# Tuning a Helical Minibinder for a KaiC-like Protein

The starting design is a 74-residue minibinder that lays its second and third helices against the target, a KaiC-like domain-containing protein from TACK group archaea. All structures and outcomes here are computed predictions, and real binding may differ.

Target sequence: MTEIIPCTNEEVDRQFGGGIPFPTLMLIEGDHGTGKSALAAQFMKGFLNSDKKILCVTENTVKEYIENMKAITFNFSTAFLRNRLTIMPLHMYGVQWNREQSSYLLPVVGKYIGNSFKEHNCVVIDSLSLLTVFSDASRILEFFTQCKYLVARGMSIIITIHPEDIPPDLRMRVKGGVDVYLKLGSTNIGGKDVKTLKIVKLIGSKENTDSGFAFEVDMTFGIKIVPISMANA

Starting design: DDDDDDDDDIDEDELEELVKKNAKKRVKEIKELFDLIIEVVDKNGDKSVTKEVEKSFQDDVDDYLSVAKELFKS

The two are predicted to dock like this:
Amino acid sequence: MTEIIPCTNEEVDRQFGGGIPFPTLMLIEGDHGTGKSALAAQFMKGFLNSDKKILCVTENTVKEYIENMKAITFNFSTAFLRNRLTIMPLHMYGVQWNREQSSYLLPVVGKYIGNSFKEHNCVVIDSLSLLTVFSDASRILEFFTQCKYLVARGMSIIITIHPEDIPPDLRMRVKGGVDVYLKLGSTNIGGKDVKTLKIVKLIGSKENTDSGFAFEVDMTFGIKIVPISMANA
Amino acid sequence: DDDDDDDDDIDEDELEELVKKNAKKRVKEIKELFDLIIEVVDKNGDKSVTKEVEKSFQDDVDDYLSVAKELFKS
């Protein structure tokens, strides 16, 4: 059964028809600096507020992750201490992987997520980029197929990627396999650079939604919606 | 271990024990991922990469424990 989970930011929730469907397979795509981690953190806050347990796979250390999230208004310290948020570092600096070894990292993460199914309601992978660098098309598709399987069993999975992580030939297959697909970018509106979010796909919403919005990541208020009339004036 | 945290009313002794239990559980979870990675690395037989993975595992454990201790004190 699909729930709608508010993210604790009413402006963002309105853009998604009240909140994020749960369980869901969500893909958040964007370049560096487009707000992928901030958006994922906003949804994580909503899930934690709805008593979901989260496994967050990160390329950062635990200390870095917690400090980086605090810097953009997301204080996960209590959730971390109470085991509501499990932060799992997957950083590869200092390890000299060859191509063959690197090609297996995506299956390893998939297997680990499957093994932890009972312990967590949601898995967030921020970012999948390192795991796809040396993965061929079949491994990428197998990973997303496994994610769909886990979602069908009641787990939500949120994945952030950079645009180049998924080969162009696979994008239609990956888009067809996810439930929610958000594309982040930036644009210049009225002489100011703002971040943008396009809702490419949103299965499980109970309301019609707009196709996207502009926003900022404010160091004091978190994600702020930039009004369309103001952005387009 | 079926201890659910009450919201704002958990006393300090219960919180300290929960943090210790959670840290032990997180070390186990890191080890599970490490073991899966080692299975992949061993297929290549590269001893230097295996040593680097073992060091990364130990660094991750140290980071978890240090952060948990630091956050509990604050």
């Amino acid at each position: 059964m699909t729930e709608i989970i508010p993210c604790t930011n009413e402006e963002v929730d309105r853009q998604f028809g009240g909140g994020i469907p749960f369980p869901t397979l969500m893909l958040i795509e964007g370049d560096h600096g487009t707000g992928k981690s901030a958006l994922a953190a906003q949804f994580m806050k909503g899930f934690l507020n709805s008593d979901k347990k989260i496994l967050c796979v990160t390329e950062n250390t635990v200390k870095e992750y917690i400090e980086n999230m605090k810097a953009i208004t997301f204080n996960f310290s209590t959730a971390f201490l109470r085991n509501r948020l499990t932060i799992m570092p997957l950083h590869m600096y200092g390890v000299q992987w060859n191509r063959e070894q690197s090609s297996y990292l995506l299956p390893v993460v998939g297997k680990y997520i499957g093994n932890s199914f009972k312990e967590h309601n949601c898995v967030v992978i921020d970012s999948l980029s390192l795991l796809t660098v040396f993965s061929d098309a079949s491994r990428i598709l197998e990973f997303f197929t496994q994610c769909k399987y886990l979602v069908a069993r009641g787990m939500s999975i949120i994945i952030t990627i950079h645009p180049e992580d998924i080969p162009p030939d696979l994008r239609m297959r990956v888009k067809g396999g996810v439930d929610v697909y958000l594309k982040l970018g930036s644009t210049n509106i009225g002489g100011k650079d703002v971040k943008t979010l396009k809702i490419v796909k949103l299965i499980g919403s109970k309301e019609n939604t707009d196709s996207g919005f502009a926003f900022e990541v404010d160091m004091t208020f978190g994600i702020k919606i930039v009004p369309i009339s103001m952005a387009n004036a | 271990d079926d201890d659910d945290d009450d919201d704002d009313d958990i006393d300090e002794d219960e919180l300290e024990e929960l943090v210790k239990k959670n840290a032990k559980k997180r070390v186990k979870e890191i080890k599970e991922l490490f073991d899966l990675i080692i299975e992949v690395v061993d297929k290549n037989g590269d001893k230097s990469v295996t040593k680097e993975v073992e060091k990364s595992f130990q660094d991750d454990v140290d980071d978890y424990l240090s952060v948990a201790k630091e956050l509990f004190k604050s």

Helix 2 runs from the target's Leu81 past Met88 and Tyr112 to Trp97, making largely hydrophobic contacts. Helix 3 returns along the target's Val95, His91 and Pro89 to Val62 and Phe80. Each trial mutates the binder and is compared with the baseline, the best design so far.

## Trial 1: Asp5Val and Asp7Leu

If Asp5Val and Asp7Leu are applied, predicted binding stays about flat. Neither aspartate, in helix 1, has a steady target contact, and their replacements only graze the target's Arg82. Such glancing contact probably buries little surface. The baseline is unchanged.

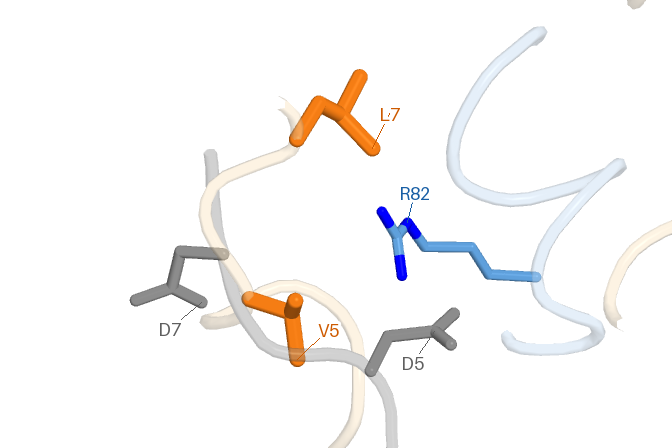
Asp5Val and Asp7Leu near the target's Arg82, with the old binder laid onto the new pose, old side chains gray, new ones orange and target residues blue. Dashes in these pictures mark polar contacts in a single prediction; only those that persist from model to model count as bonds in the text.

## Trial 2: Glu29Phe and Tyr64Arg

The predicted call on Glu29Phe with Tyr64Arg is reduced binding. In the baseline, Glu29 makes a backbone hydrogen bond with the target's Tyr112, and Tyr64 rests on its Val62 and Phe80. The variant cannot be placed reliably and is dropped. A charge may suit that hydrophobic patch poorly, though either mutation could be responsible.

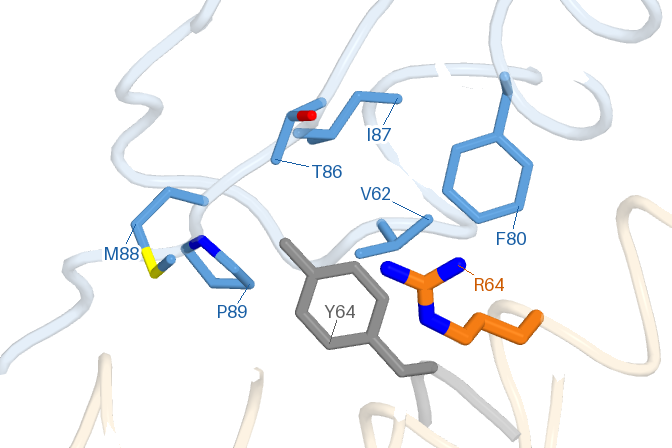
Tyr64Arg, laid onto the earlier pose, near the target's Val62 and Phe80.

## Trial 3: Asp60Asn and Tyr64Met

With Asp60Asn and Tyr64Met, engagement with the target likely intensifies greatly. Asp60 packs against the target's Pro89 and His91 and hydrogen-bonds to the histidine. Asn60 keeps the proline contact and bonds to the His91 backbone instead, plausibly because an amide can donate a hydrogen bond where a carboxylate cannot. Met64 covers the same patch as the tyrosine, with a more flexible side chain.

The binder's Ile30, Leu33 and Phe34 also gain contacts with the target's Pro89, Leu90 and Met92, respectively, suggesting closer seating. The credit cannot be divided here, and both mutations enter the baseline.

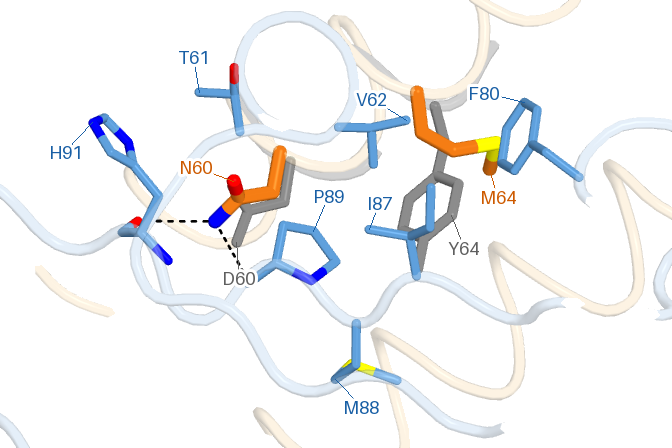
Asp60Asn and Tyr64Met beside the target's Val62, Phe80, Pro89 and His91.

## Trial 4: Asp6Glu and Asp63Leu

Asp6Glu with Asp63Leu is predicted to be strongly affinity-reducing. Position 6 has no steady contact before or after. Asp63, however, hydrogen-bonds to the backbone of the target's Val62 and Lys63 at the start of a helix, a favorable site for a carboxylate. Leucine cannot make these bonds and merely brushes the target's Tyr93, which may explain why the pose shifts. The pair is discarded.

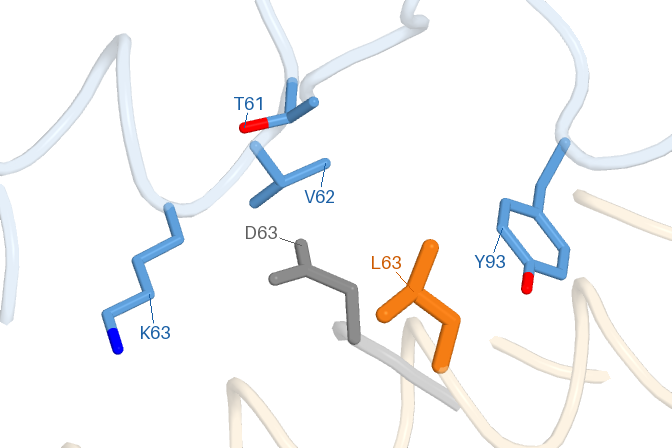
Asp63Leu near the target's Thr61, Val62, Lys63 and Tyr93.

## Trial 5: Glu32Asp and Asn60Lys

Once Glu32Asp and Asn60Lys are made, the binder is expected to grip far more loosely than the baseline. Glu32 only skims the target's Tyr112, whereas Asn60 bonds to its His91 backbone, so the long, charged lysine is the likelier cause. No dependable pose emerges to check this, and neither mutation is kept.

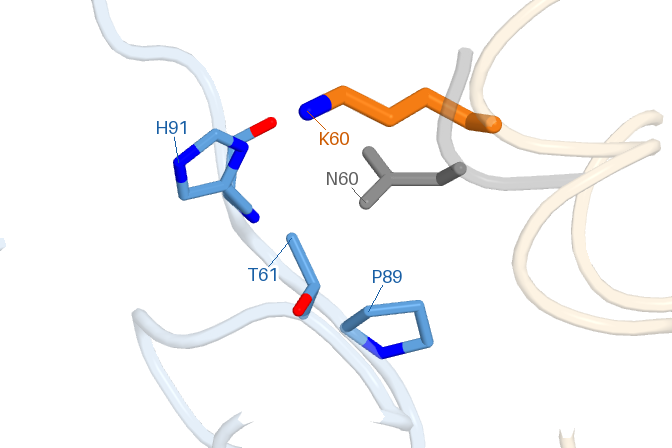
Asn60Lys, laid onto the earlier pose, near the target's Pro89 and His91.

## Trial 6: Glu52Leu and Asn60Phe

For predicted binding, Glu52Leu with Asn60Phe is very harmful. Leu52 retains contact with the target's Val95 but loses the glutamate's bond to the Gln96 backbone. Phe60 reaches the target's Val62, Pro89 and Tyr93 but gives up the His91 bond, and the pose moves. Added hydrophobic contact apparently fails to replace these polar anchors, so the baseline stands.

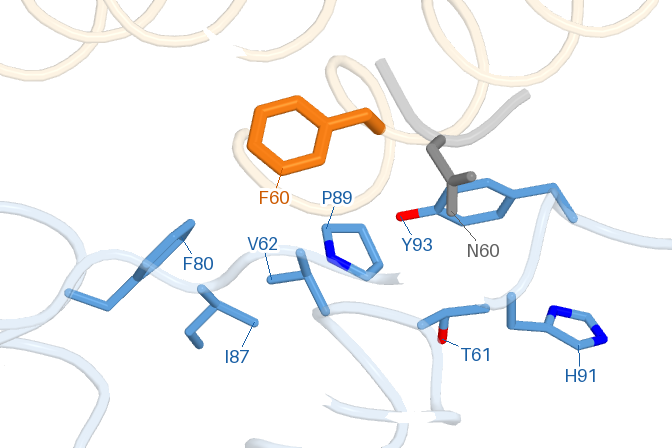
Asn60Phe among the target's Val62, Pro89, His91 and Tyr93.

## Trial 7: Ile30Trp and Asn60Asp

If Ile30Trp and Asn60Asp are applied, predicted binding drops sharply. Ile30 lies against the target's Met88 and Pro89, where tryptophan may be too bulky, and Asp60 lacks the amide that presumably bonds to the His91 backbone. With no trustworthy pose, both explanations remain tentative. The pair is rejected.

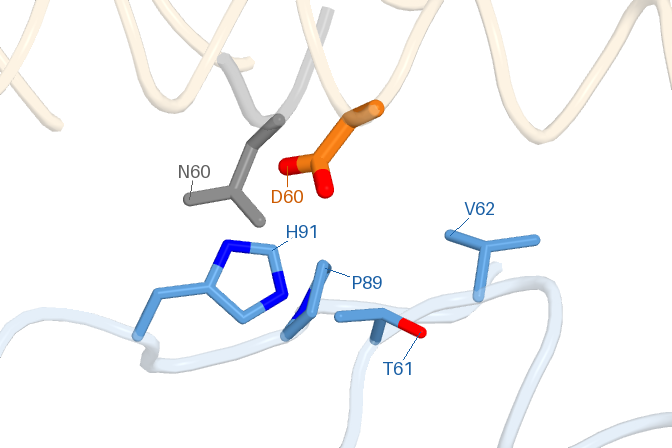
Asn60Asp near the target's Val62, Pro89 and His91.

## Trial 8: Asp5Pro and Arg26Tyr

The prediction for Asp5Pro with Arg26Tyr is weaker binding. Arg26 hydrogen-bonds to the target's Asn83 and Phe80 backbone. Tyr26 still packs against Phe80, adds Thr86, and bonds to the Ile87 backbone instead. Pro5 newly touches the target's Leu48, but the binder's Ile30, Leu33 and Ile37 each lose packing. Contacts at the edge seem to come at the center's expense, and the baseline is retained.

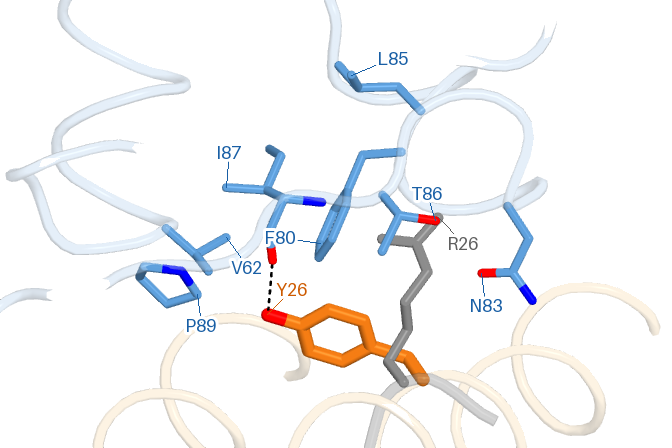
Arg26Tyr beside the target's Phe80, Asn83, Thr86 and Ile87.

## Trial 9: Val40Ile and Ser56Trp

With Val40Ile and Ser56Trp, engagement likely fades severely. Val40 sits on the target's Tyr104 and Val108, and Ser56 on its Met92. Both mutations add bulk at existing contacts, tryptophan much more, so crowding is plausible. The variant has no convincing pose and is set aside.

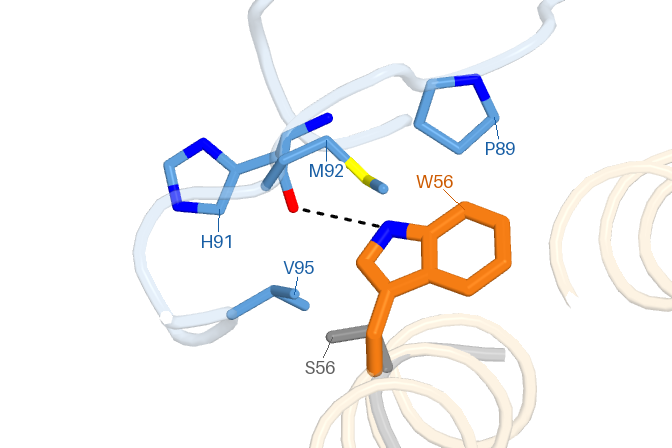
Ser56Trp near the target's His91, Met92 and Val95.

## Trial 10: Glu32Leu and Asn60Asp

Glu32Leu with Asn60Asp is computed to be strongly affinity-reducing, and its pose is uncertain. Glu32 has only a marginal contact with the target's Tyr112, so suspicion falls on the loss of Asn60 and its His91 bond. Aspartate here has now fared badly with different partners, though never alone. The baseline keeps both residues.

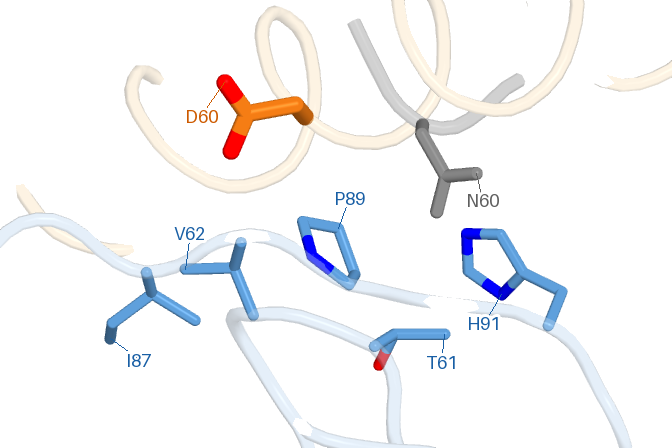
Asn60Asp beside the target's Ile87, Pro89 and His91.

## Trial 11: Arg26Gln and Leu71Glu

Once Arg26Gln and Leu71Glu are made, the binder is predicted to grip more tightly. Gln26 preserves the arginine's bonds to the target's Phe80 backbone and Asn83, adds one to the Leu85 backbone, and packs against Thr86. A compact amide, both donor and acceptor, seems suited to this backbone-rich site.

Glu71 gives up the leucine's contact with the target's Phe80 but stays on Ser77 and Leu81, gaining a hydrogen bond to Ser77 and a salt bridge with Lys70. The binder's Glu29 also gains bonds to the target's Thr86 and Tyr112. Both mutations join the baseline.

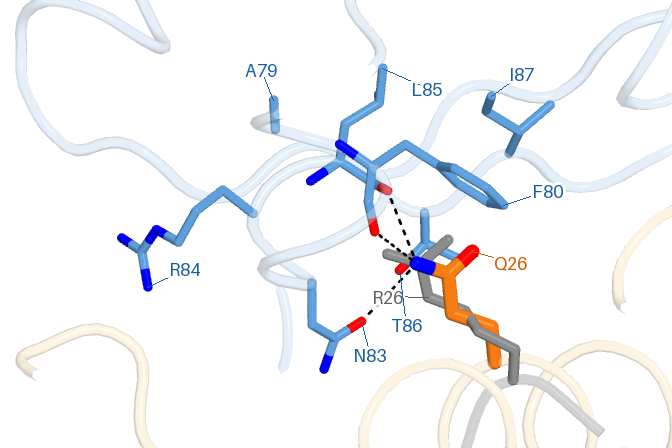
Arg26Gln beside the target's Phe80, Asn83, Leu85 and Thr86.

## Trial 12: Asp63Glu and Met64Tyr

For modelled binding, Asp63Glu with Met64Tyr is highly detrimental. The longer Glu63 bonds to the target's Thr61 instead of the Val62 and Lys63 backbone. Tyr64 touches the target's Val62 and Phe80 just as methionine does, yet the binder's Gln26 loses Phe80, perhaps displaced by the ring. Neither mutation is carried forward.

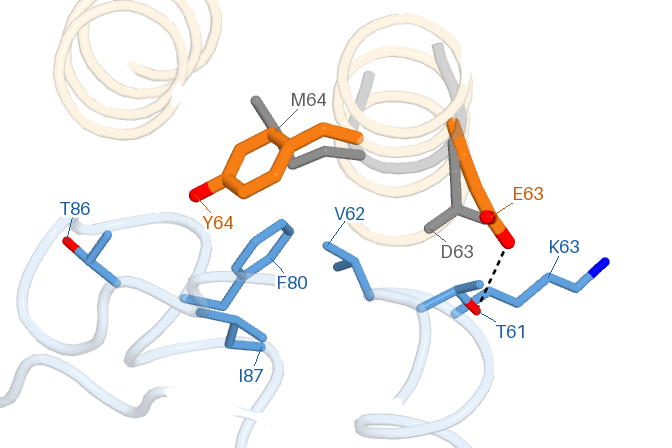
Asp63Glu and Met64Tyr near the target's Thr61, Val62, Lys63 and Phe80.

## Trial 13: Ala68Ile and Glu71Lys

If Ala68Ile and Glu71Lys are applied, predicted binding hardly moves. Lys71 replaces the salt bridge to the target's Lys70 with a nearby like charge. Ile68 extends the alanine's contact from the target's Phe80 to Leu81, and the binder's Lys25 pairs with the target's Glu119. Gains may offset losses, or the Lys70 bridge may matter little. The baseline remains.

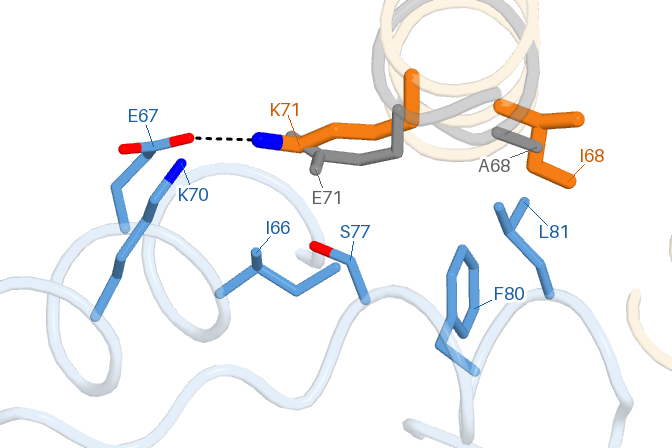
Ala68Ile and Glu71Lys near the target's Lys70, Phe80 and Leu81.

## Trial 14: Glu32Leu and Asp63Glu

The computed verdict on Glu32Leu with Asp63Glu is reduced binding. Leu32 packs against the target's Tyr112 as the glutamate now does. Glu63 keeps the aspartate's backbone bonds this time and adds the target's Thr61, so the mutated residues' contacts do not explain the decline. The binder's Glu29 does lose bonds to the target's Thr86, Tyr112 and His120. The pair is not adopted.

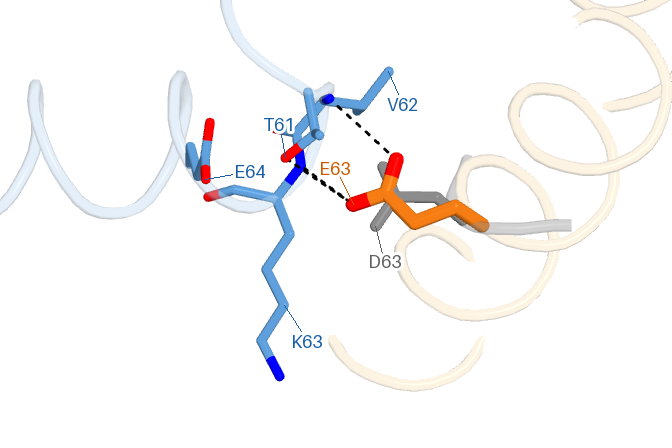
Asp63Glu beside the target's Thr61, Val62 and Lys63.

## Trial 15: Ile30Met and Leu36Met

With Ile30Met and Leu36Met, engagement likely strengthens. Met30 keeps the isoleucine's contacts with the target's Met88 and Pro89, while Met36 adds Val108 to the leucine's Lys111 and Tyr112. The binder's Gln26 gains a bond to the target's Ile87 backbone, although Glu29 leaves Thr86. Unbranched side chains may mold better to these surfaces. The two enter the baseline together.

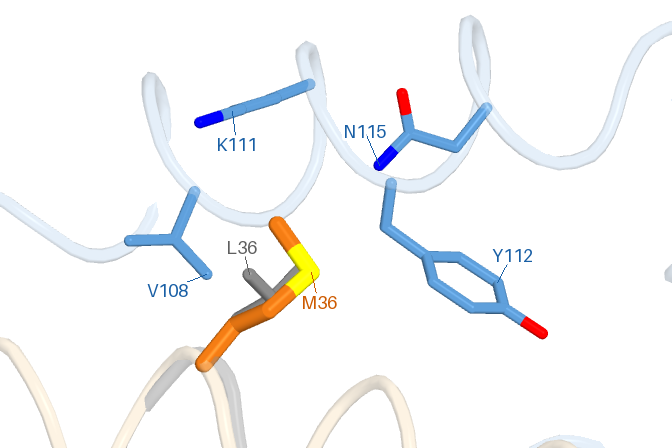
Leu36Met against the target's Val108, Lys111 and Tyr112.

## Trial 16: Val41Ser and Asp59Ile

Val41Ser with Asp59Ile is expected to lower affinity greatly. Ser41 touches the target's Gln101 in place of the valine's Trp97, and the binder's Val49 loses Trp97 too. Ile59 reaches the target's Tyr93, where the aspartate has no steady contact, but this apparently cannot compensate for the lost packing on the tryptophan. The baseline is kept.

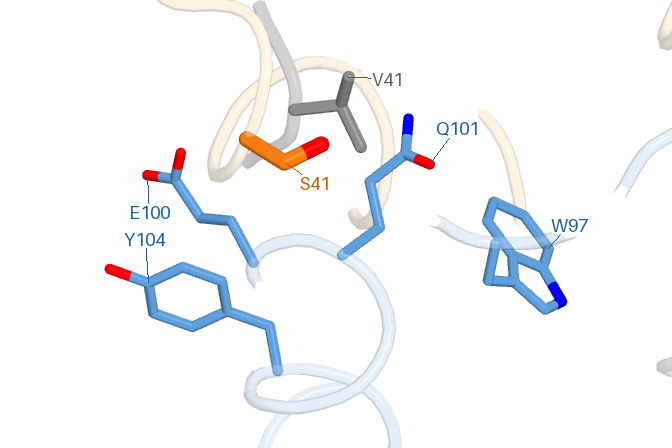
Val41Ser near the target's Trp97, Gln101 and Tyr104.

## What the target wants

The best design, from trial 15, carries Arg26Gln, Ile30Met, Leu36Met, Asp60Asn, Tyr64Met and Leu71Glu. It has a confidently modelled interface and is predicted to bind far better than the start.

Final design: DDDDDDDDDIDEDELEELVKKNAKKQVKEMKELFDMIIEVVDKNGDKSVTKEVEKSFQDNVDDMLSVAKEEFKS

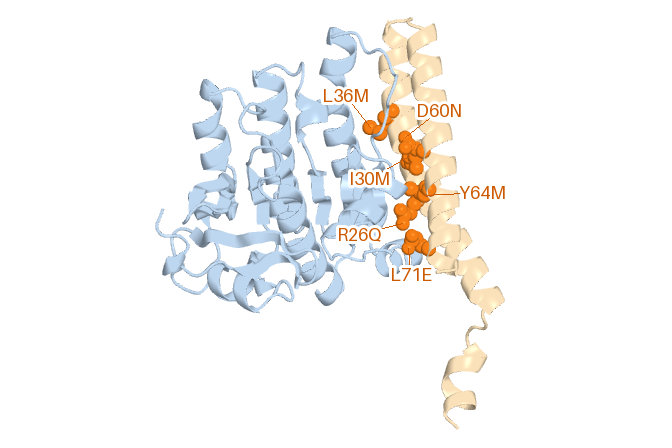
The final complex, with the target pale blue, the binder pale orange and side chains that differ from the start as orange spheres.

The predictions favor a hydrophobic face of moderately sized side chains. The binder's Met30, Leu33, Phe34 and Met36 cover the target's Met88 to Met92 segment, Val108 and Tyr112. Its Ile37, Val41, Val49 and Val53 gather around the target's Trp97, and Met64 lies on Val62 and Phe80.

They also favor polar residues that meet the target's backbone: amides at binder positions 26 and 60, glutamate at 52 and aspartate at 63. Glu71 complements the target's Lys70 but appears less essential.

Because mutations come in pairs, individual preferences are inferences. On that basis, the predictions discourage tryptophan at 30 or 56, arginine or tyrosine at 64, serine at 41, and trading the polar anchors, especially Asn60 and Asp63, for hydrophobic contact.